# Covering a strand edge and a hydrophobic patch on TsaE

This site on TsaE, the tRNA threonylcarbamoyladenosine biosynthesis protein of Borreliella burgdorferi, poses a mixed chemical problem. A strand edge offers backbone groups that need well-aligned hydrogen-bond partners, while the aromatic and aliphatic surface beside it, bordered by lysines, needs a nonpolar cover. A 69-residue minibinder has to serve both in one pose.

Target sequence: MILEFKSEKKMINFSKSFFYPLPIGKIFVLSGDMGSGKTSFLKGLALNLGISYFTSPTYNIVNVYDFINFKFYHIDLYRVSSLEEFELVGGLEILMDLDSIIAIEWPQIALSIVPKDRLFSLTFKIVGSGRVVELNG

Starting binder: MKKSAAEILKEAEEILKKSEEVKITFSPDFKEKFLKLKSLDEIRDFLIKELSGIVTNYLFNMFKNIANQ

A model of the two together, with the target as the first chain:
């Protein structure tokens, strides 16, 4: 499925509806170039969760948001060079949390270990002033 | 449903082609699976499975409105 937006602002506004109801149990993998809208699209989920300060965890790799009945894990693997590094930051334990929402930016190094039954793939592209999001291939 | 899955999908594609907020293009794989569906309950379950329940309200309301026309 392909979603086409005339602007990044329209994409962000739509992303609230994309992440409602809350996608507990899903693992989102977000691919695309820097500035293509990966983190901006996740702002819709952040808004639905009441998260005020939402930025990519590029340096600390993992941001964890705790809620009453589940966790949200926001992961950025841009600086991670091996699957072993991802495992050292607790990546396997995170992926085994069946009652969580997981979002992984720059997912390529970890794709081989993401449970396929929970996997939802998003690929982001810039087209002029607009954005294109390809869902699940 | 008063309409077949094929009729619902065709009408949905015409509506989505004209949208100003978001243009949605269904993949061949999505369409192949959709054409096997026989009820609104099956459509809801399919959308939940394929889209993680996320766009389900938007698309299901559109499909339901088409199916009931």

Nothing here is measured in a laboratory: both the structures and the effects of mutations are computed.

In the starting model, binder Lys23 and Thr25 pair through their backbones with target Glu4 and Ile2, and binder Glu20 and Glu21 form salt bridges with target Lys6 and Lys10. Binder Ile24, Phe26, Phe30, Leu51 and Leu59 gather around target Met1, while binder Val22, Ile54 and Val55 meet the target's phenylalanines. Each trial modifies the best design so far, called the baseline.

## Trial 1: E20Y, V22H and V55I

As a result of E20Y, V22H and V55I, predicted affinity decreases. The variant cannot be placed reliably, so only the old contacts offer clues. Tyrosine lacks the charge that binder Glu20 presents to target Lys6, and histidine is more polar than the valine lying against target Leu3, Phe5 and Phe14. Either could matter, as could the larger isoleucine near target Phe18. The starting design remains the baseline.

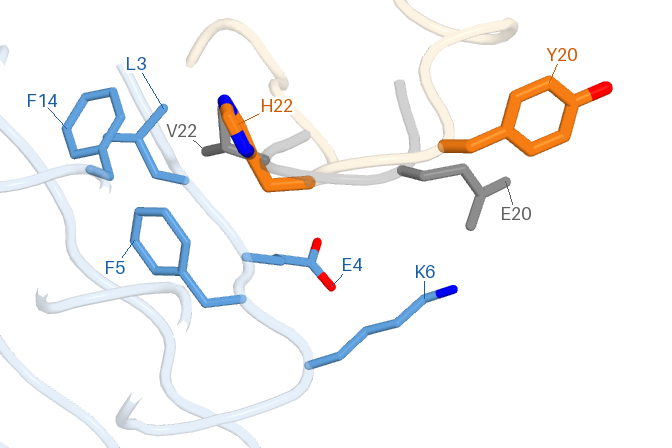
Binder mutations V22H and E20Y are shown with old side chains in gray, new ones in orange, and target Leu3, Glu4, Phe5, Lys6 and Phe14 in blue. Each close-up shows one of several predicted models, with close polar atoms joined by dashes; the text follows the consensus of the predictions, so the two can differ.

## Trial 2: E50M

With E50M included, the binder is predicted to outbind the baseline by a wide margin. Glu50, in the binder's third helix, has no stable partner, whereas methionine reaches target Leu135, Asn136 and Gly137. A flexible, uncharged side chain is probably easier to bury there than a carboxylate. The adjacent loop also adjusts: binder Ser52 leaves target Phe120 and hydrogen-bonds to the backbone of target Phe18. E50M is carried forward.

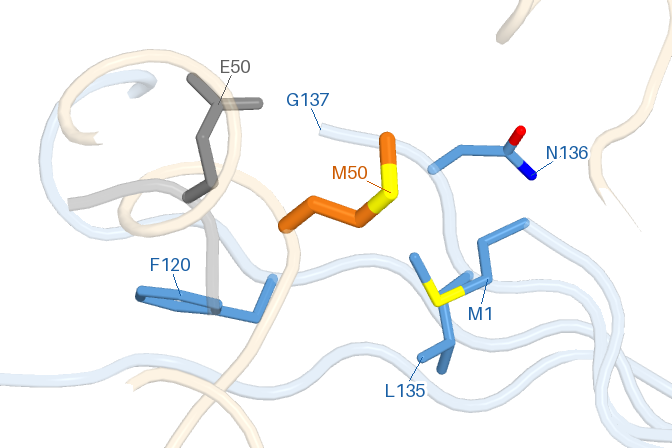
Binder mutation E50M is shown with target Met1, Phe120, Leu135, Asn136 and Gly137.

## Trial 3: T25F, F26L and L59M

Modelled binding strength for the T25F, F26L and L59M variant seems level with the baseline. Binder Phe25 keeps the backbone bond to target Ile2 and lays its ring against target Ile2 and Glu4. Binder Met59 still meets target Met1, but the smaller Leu26 only grazes it. Gains and losses may cancel, or each may be minor. None of these mutations is kept.

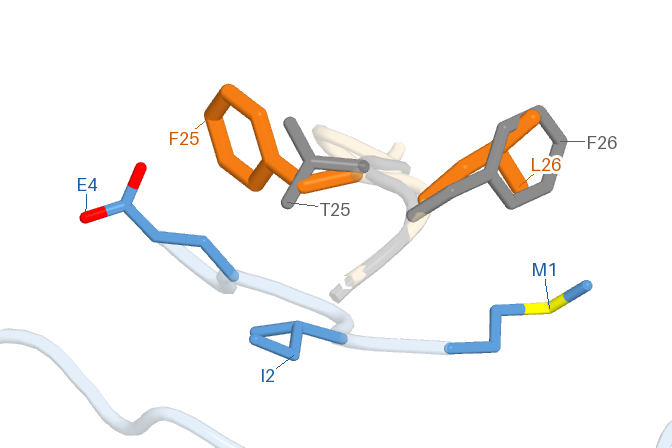
Binder mutations T25F and F26L are shown with target Met1, Ile2 and Glu4.

## Trial 4: N57H

For N57H, the direction of predicted binding is steeply downward. Neither side chain at this position in the binder's fourth helix holds a target contact, so local interactions do not explain the drop. The effect may be indirect: binder Ser27, Phe30 and Met50 lose their respective contacts with target Ile2, Met1 and Leu135. The baseline is unchanged.

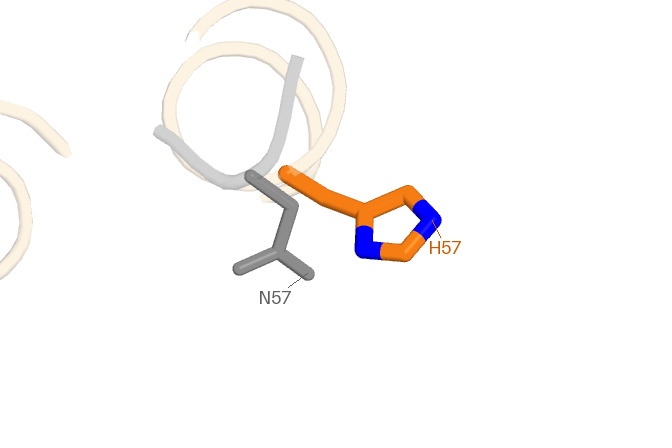
Binder mutation N57H is shown with no target residue near enough to draw.

## Trial 5: K49Y

The K49Y variant is predicted to be strongly affinity-lowering. Binder Lys49, in the third helix, only brushes target Leu119, Phe120 and Gly137, and tyrosine does no more with target Asn136. The ring may instead disturb how the helix sits, since neighbouring Met50 comes off target Leu135, and the contacts of binder Ser27 and Phe30 again disappear. Lysine stays.

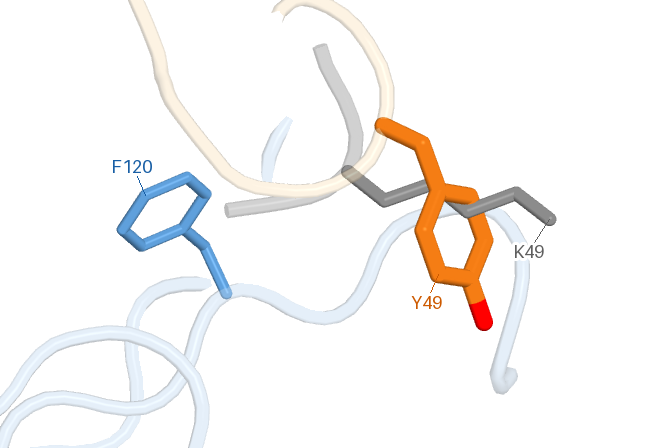
Binder mutation K49Y is shown with target Phe120.

## Trial 6: F30M, S52W and V55N

With F30M, S52W and V55N, computed affinity is far lower than the baseline's. Binder Met30 still touches target Met1. Binder Trp52 spreads across target Phe18, Pro23, Phe28 and their neighbours, but loses serine's hydrogen bond to the Phe18 backbone. Binder Asn55 exchanges valine's contact with target Phe14 and Phe18 for hydrogen bonds to the backbone of target Ser17 and Tyr20. Crowding the loop and withdrawing nonpolar cover are both plausible costs, though this trial cannot separate them. The set is dropped.

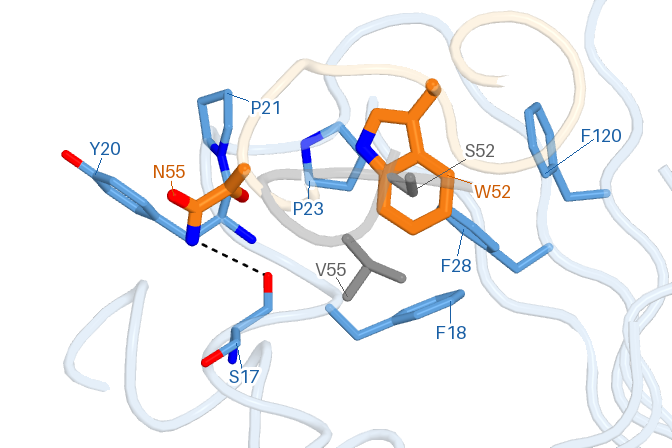
Binder mutations S52W and V55N are shown with target Ser17, Phe18, Tyr20, Pro21, Pro23, Phe28 and Phe120.

## Trial 7: S52Y

As a result of S52Y, expected affinity falls. Binder Ser52 hydrogen-bonds to target Lys26 and the backbone of target Phe18, while the longer tyrosine bonds to the backbone of target Pro21 and Leu22. The contacts lost in trial 4 go too. As with tryptophan, a large ring finds partners but seems to unsettle the surrounding fit, and serine stays.

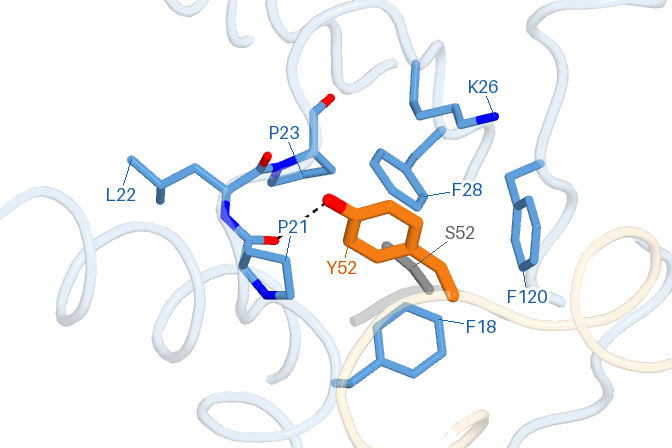
Binder mutation S52Y is shown with target Phe18, Pro21, Leu22, Pro23, Lys26, Phe28 and Phe120.

## Trial 8: V55Y

With V55Y in place, the binder is expected to underperform the baseline. Valine at this loop position touches target Phe14, Ser17 and Phe18, and tyrosine lets go of Phe18. Its hydroxyl may be awkward to bury against that nonpolar surface. The peripheral losses of trial 4 recur, and the mutation is not kept.

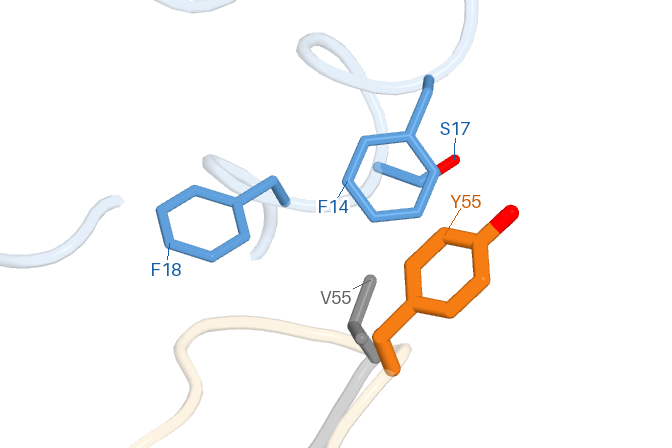
Binder mutation V55Y is shown with target Phe14, Ser17 and Phe18.

## Trial 9: I54P

Predicted binding for I54P appears far weaker than for the baseline. In the baseline, binder Ile54 rests against target Tyr20 and makes backbone hydrogen bonds with target Ser17 and Tyr20. Proline has no amide hydrogen to donate and restricts the loop's shape. That is a likely cause, although the variant gives no dependable pose to inspect. Isoleucine stays.

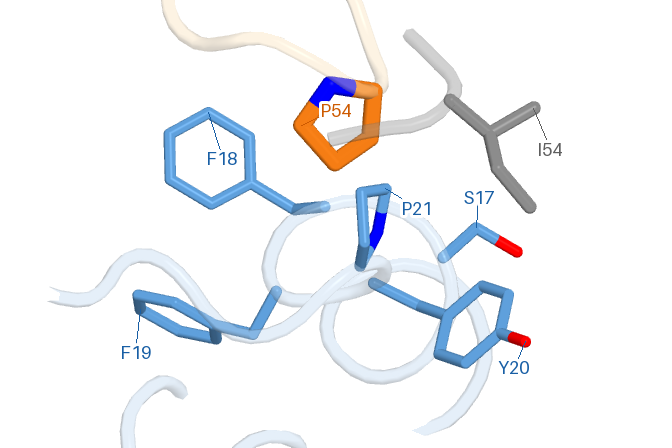
Binder mutation I54P is shown with target Ser17, Phe18, Phe19, Tyr20 and Pro21.

## Trial 10: K49R

For K49R, predicted binding moves in neither direction. Arginine, like lysine, skims target Leu119, Phe120 and Gly137. Both are long, flexible and positive, which probably explains why this swap is tolerated where tyrosine is not. The baseline keeps lysine.

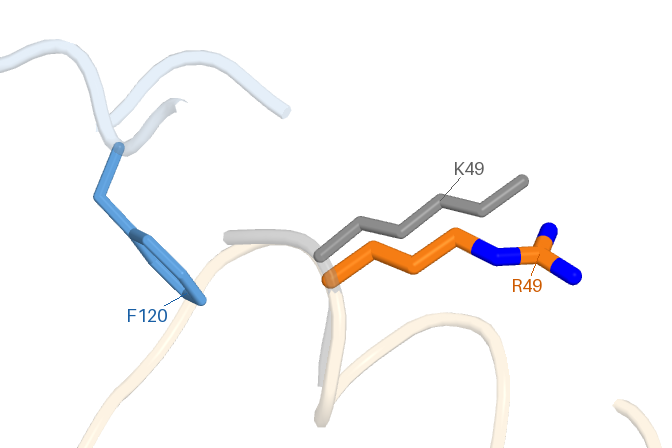
Binder mutation K49R is shown with target Phe120.

## Trial 11: K23A, M50Y and V55F

The K23A, M50Y and V55F variant is predicted to be affinity-enhancing. The binder settles into a different pose, with its Phe55 spanning target Met1 and Leu3 on the strand and Phe14 and Phe18 on the helix. Binder Ala23 keeps the backbone bond to target Glu4, while Tyr50 has no lasting target contact. Binder Glu20 gains a salt bridge to target Lys6, and binder Ser52 releases target Phe18.

A wholly nonpolar ring joining strand and helix is an attractive explanation, but no variant isolates it. All three mutations enter the baseline.

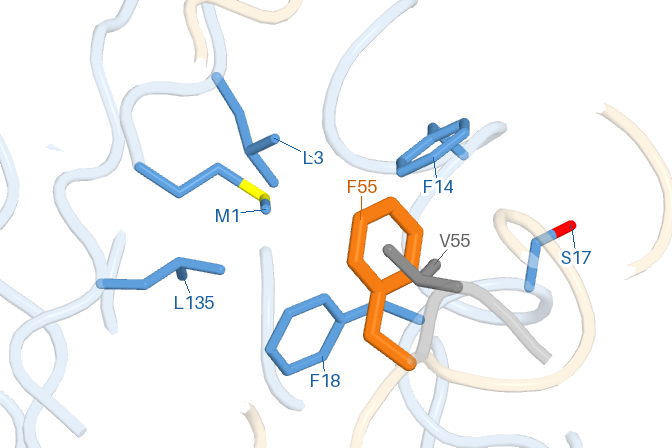
Binder mutation V55F is shown with target Met1, Leu3, Phe14, Ser17, Phe18 and Leu135.

## Trial 12: V22Y

With V22Y, modelled affinity is much lower than the baseline's. Tyrosine, just ahead of the binder's strand, retains target Phe5 and Phe14 but loses valine's contact with target Leu3. The binder moves, and its Glu20 parts from target Lys6 and Lys10. The ring is probably too large for this space, and valine stays.

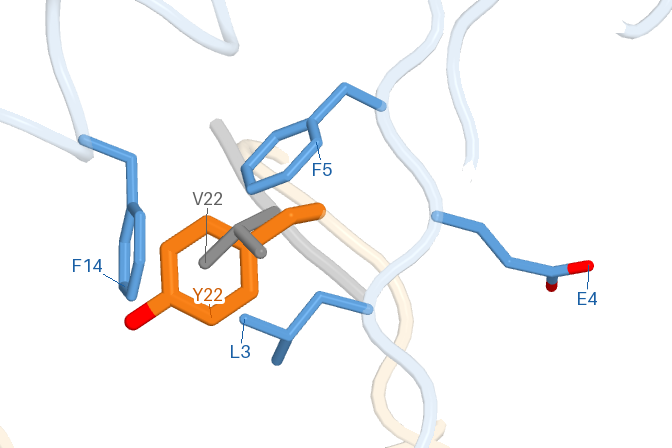
Binder mutation V22Y is shown with target Leu3, Glu4, Phe5 and Phe14.

## Trial 13: E20D

Following E20D, predicted affinity holds. Binder Asp20 preserves both the salt bridge to target Lys6 and the hydrogen bond from its own backbone to target Lys10. The flexible lysine presumably accommodates the shorter acid. Glutamate remains in the baseline.

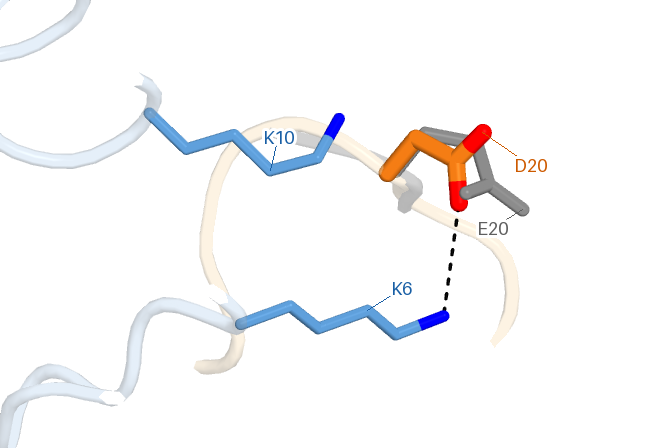
Binder mutation E20D is shown with target Lys6 and Lys10.

## Trial 14: N57H

With N57H added to the present baseline, the binder is predicted to bind more tightly. Position 57 now reaches the target: asparagine touches target Pro21, and histidine lies against target Tyr20, plausibly a favorable meeting of rings. In trial 4 the same mutation has no partner and fares badly, so its value appears to depend on the pose. N57H is carried forward.

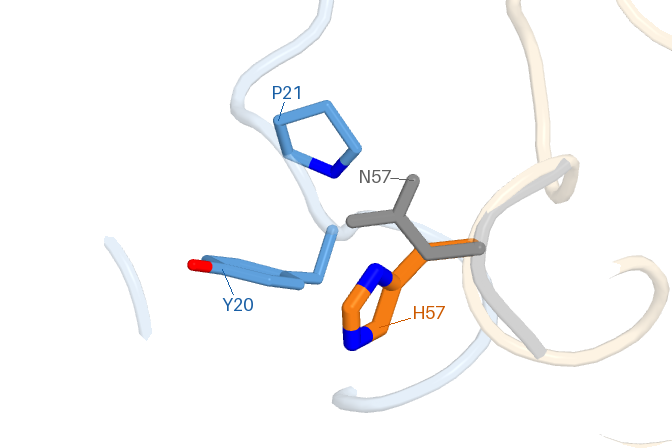
Binder mutation N57H is shown with target Tyr20 and Pro21.

## Trial 15: I24W

Computed binding strength for I24W seems far below the baseline's. Binder Ile24 fits against target Met1 and Leu3, between the residues that pair the strands. Tryptophan's bulk could pry that pairing apart, though the variant has no reliable pose to confirm this. Isoleucine is retained.

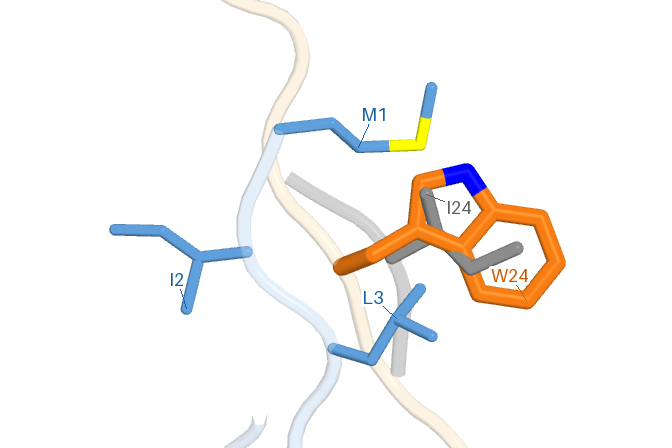
Binder mutation I24W is shown with target Met1, Ile2 and Leu3.

## Trial 16: F26Y, I54V and F55Y

Together, F26Y, I54V and F55Y send predicted binding sharply downward. Binder Tyr26 still meets target Met1, but the shorter Val54 loses target Lys26. Binder Tyr55 stays on the target helix and gives up target Met1 and Leu3, while binder Leu59 also leaves Met1. This echoes trial 8 in suggesting that a hydroxyl is unwelcome at position 55, though the other mutations may contribute. None is kept.

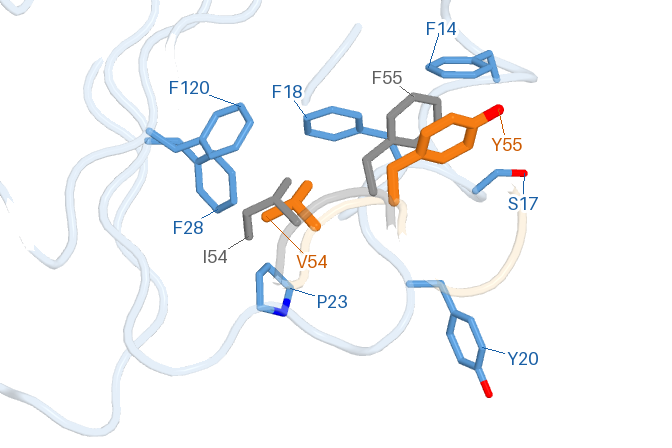
Binder mutations F55Y and I54V are shown with target Phe14, Ser17, Phe18, Tyr20, Pro23, Phe28 and Phe120.

## The resulting design

The best design is that of trial 14, carrying K23A, E50Y, V55F and N57H relative to the start. It is predicted to bind far better than the starting binder, with a confidently modelled interface.

Final binder: MKKSAAEILKEAEEILKKSEEVAITFSPDFKEKFLKLKSLDEIRDFLIKYLSGIFTHYLFNMFKNIANQ

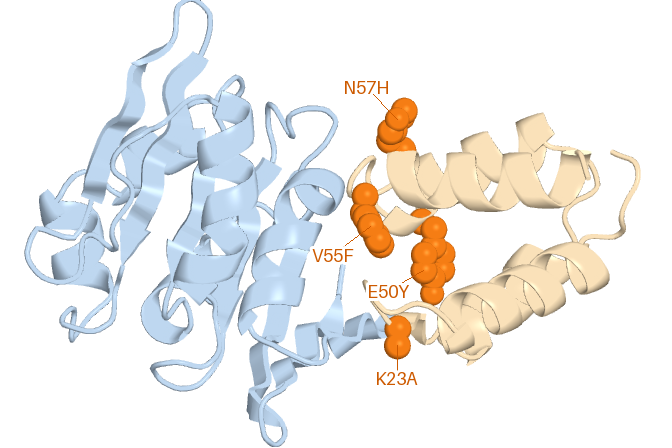
The whole final complex is shown with the target in pale blue, the binder in pale orange, and side chains that differ from the start as orange spheres.

The predictions favor a binder that pairs with the target's strand edge through the backbones of positions 23 and 25, where side chains seem free to vary. Around that pairing they favor compact hydrophobic residues at binder positions 22 and 24, an acid of either length at 20 facing target Lys6, and nonpolar residues at 26, 30, 51 and 59 enclosing target Met1.

Over the aromatic patch, the favored binder has a small Ser52, an aliphatic Ile54 and a Phe55 reaching both strand and helix. Binder Tyr58 helps cover target Phe14, and His57 helps when it can reach target Tyr20. Binder position 49 does best with lysine or arginine, and the improved designs are uncharged at 50. The predictions argue against bulky rings at 22, 24, 49 and 52, proline at 54, and tyrosine, or possibly other polar side chains, at 55.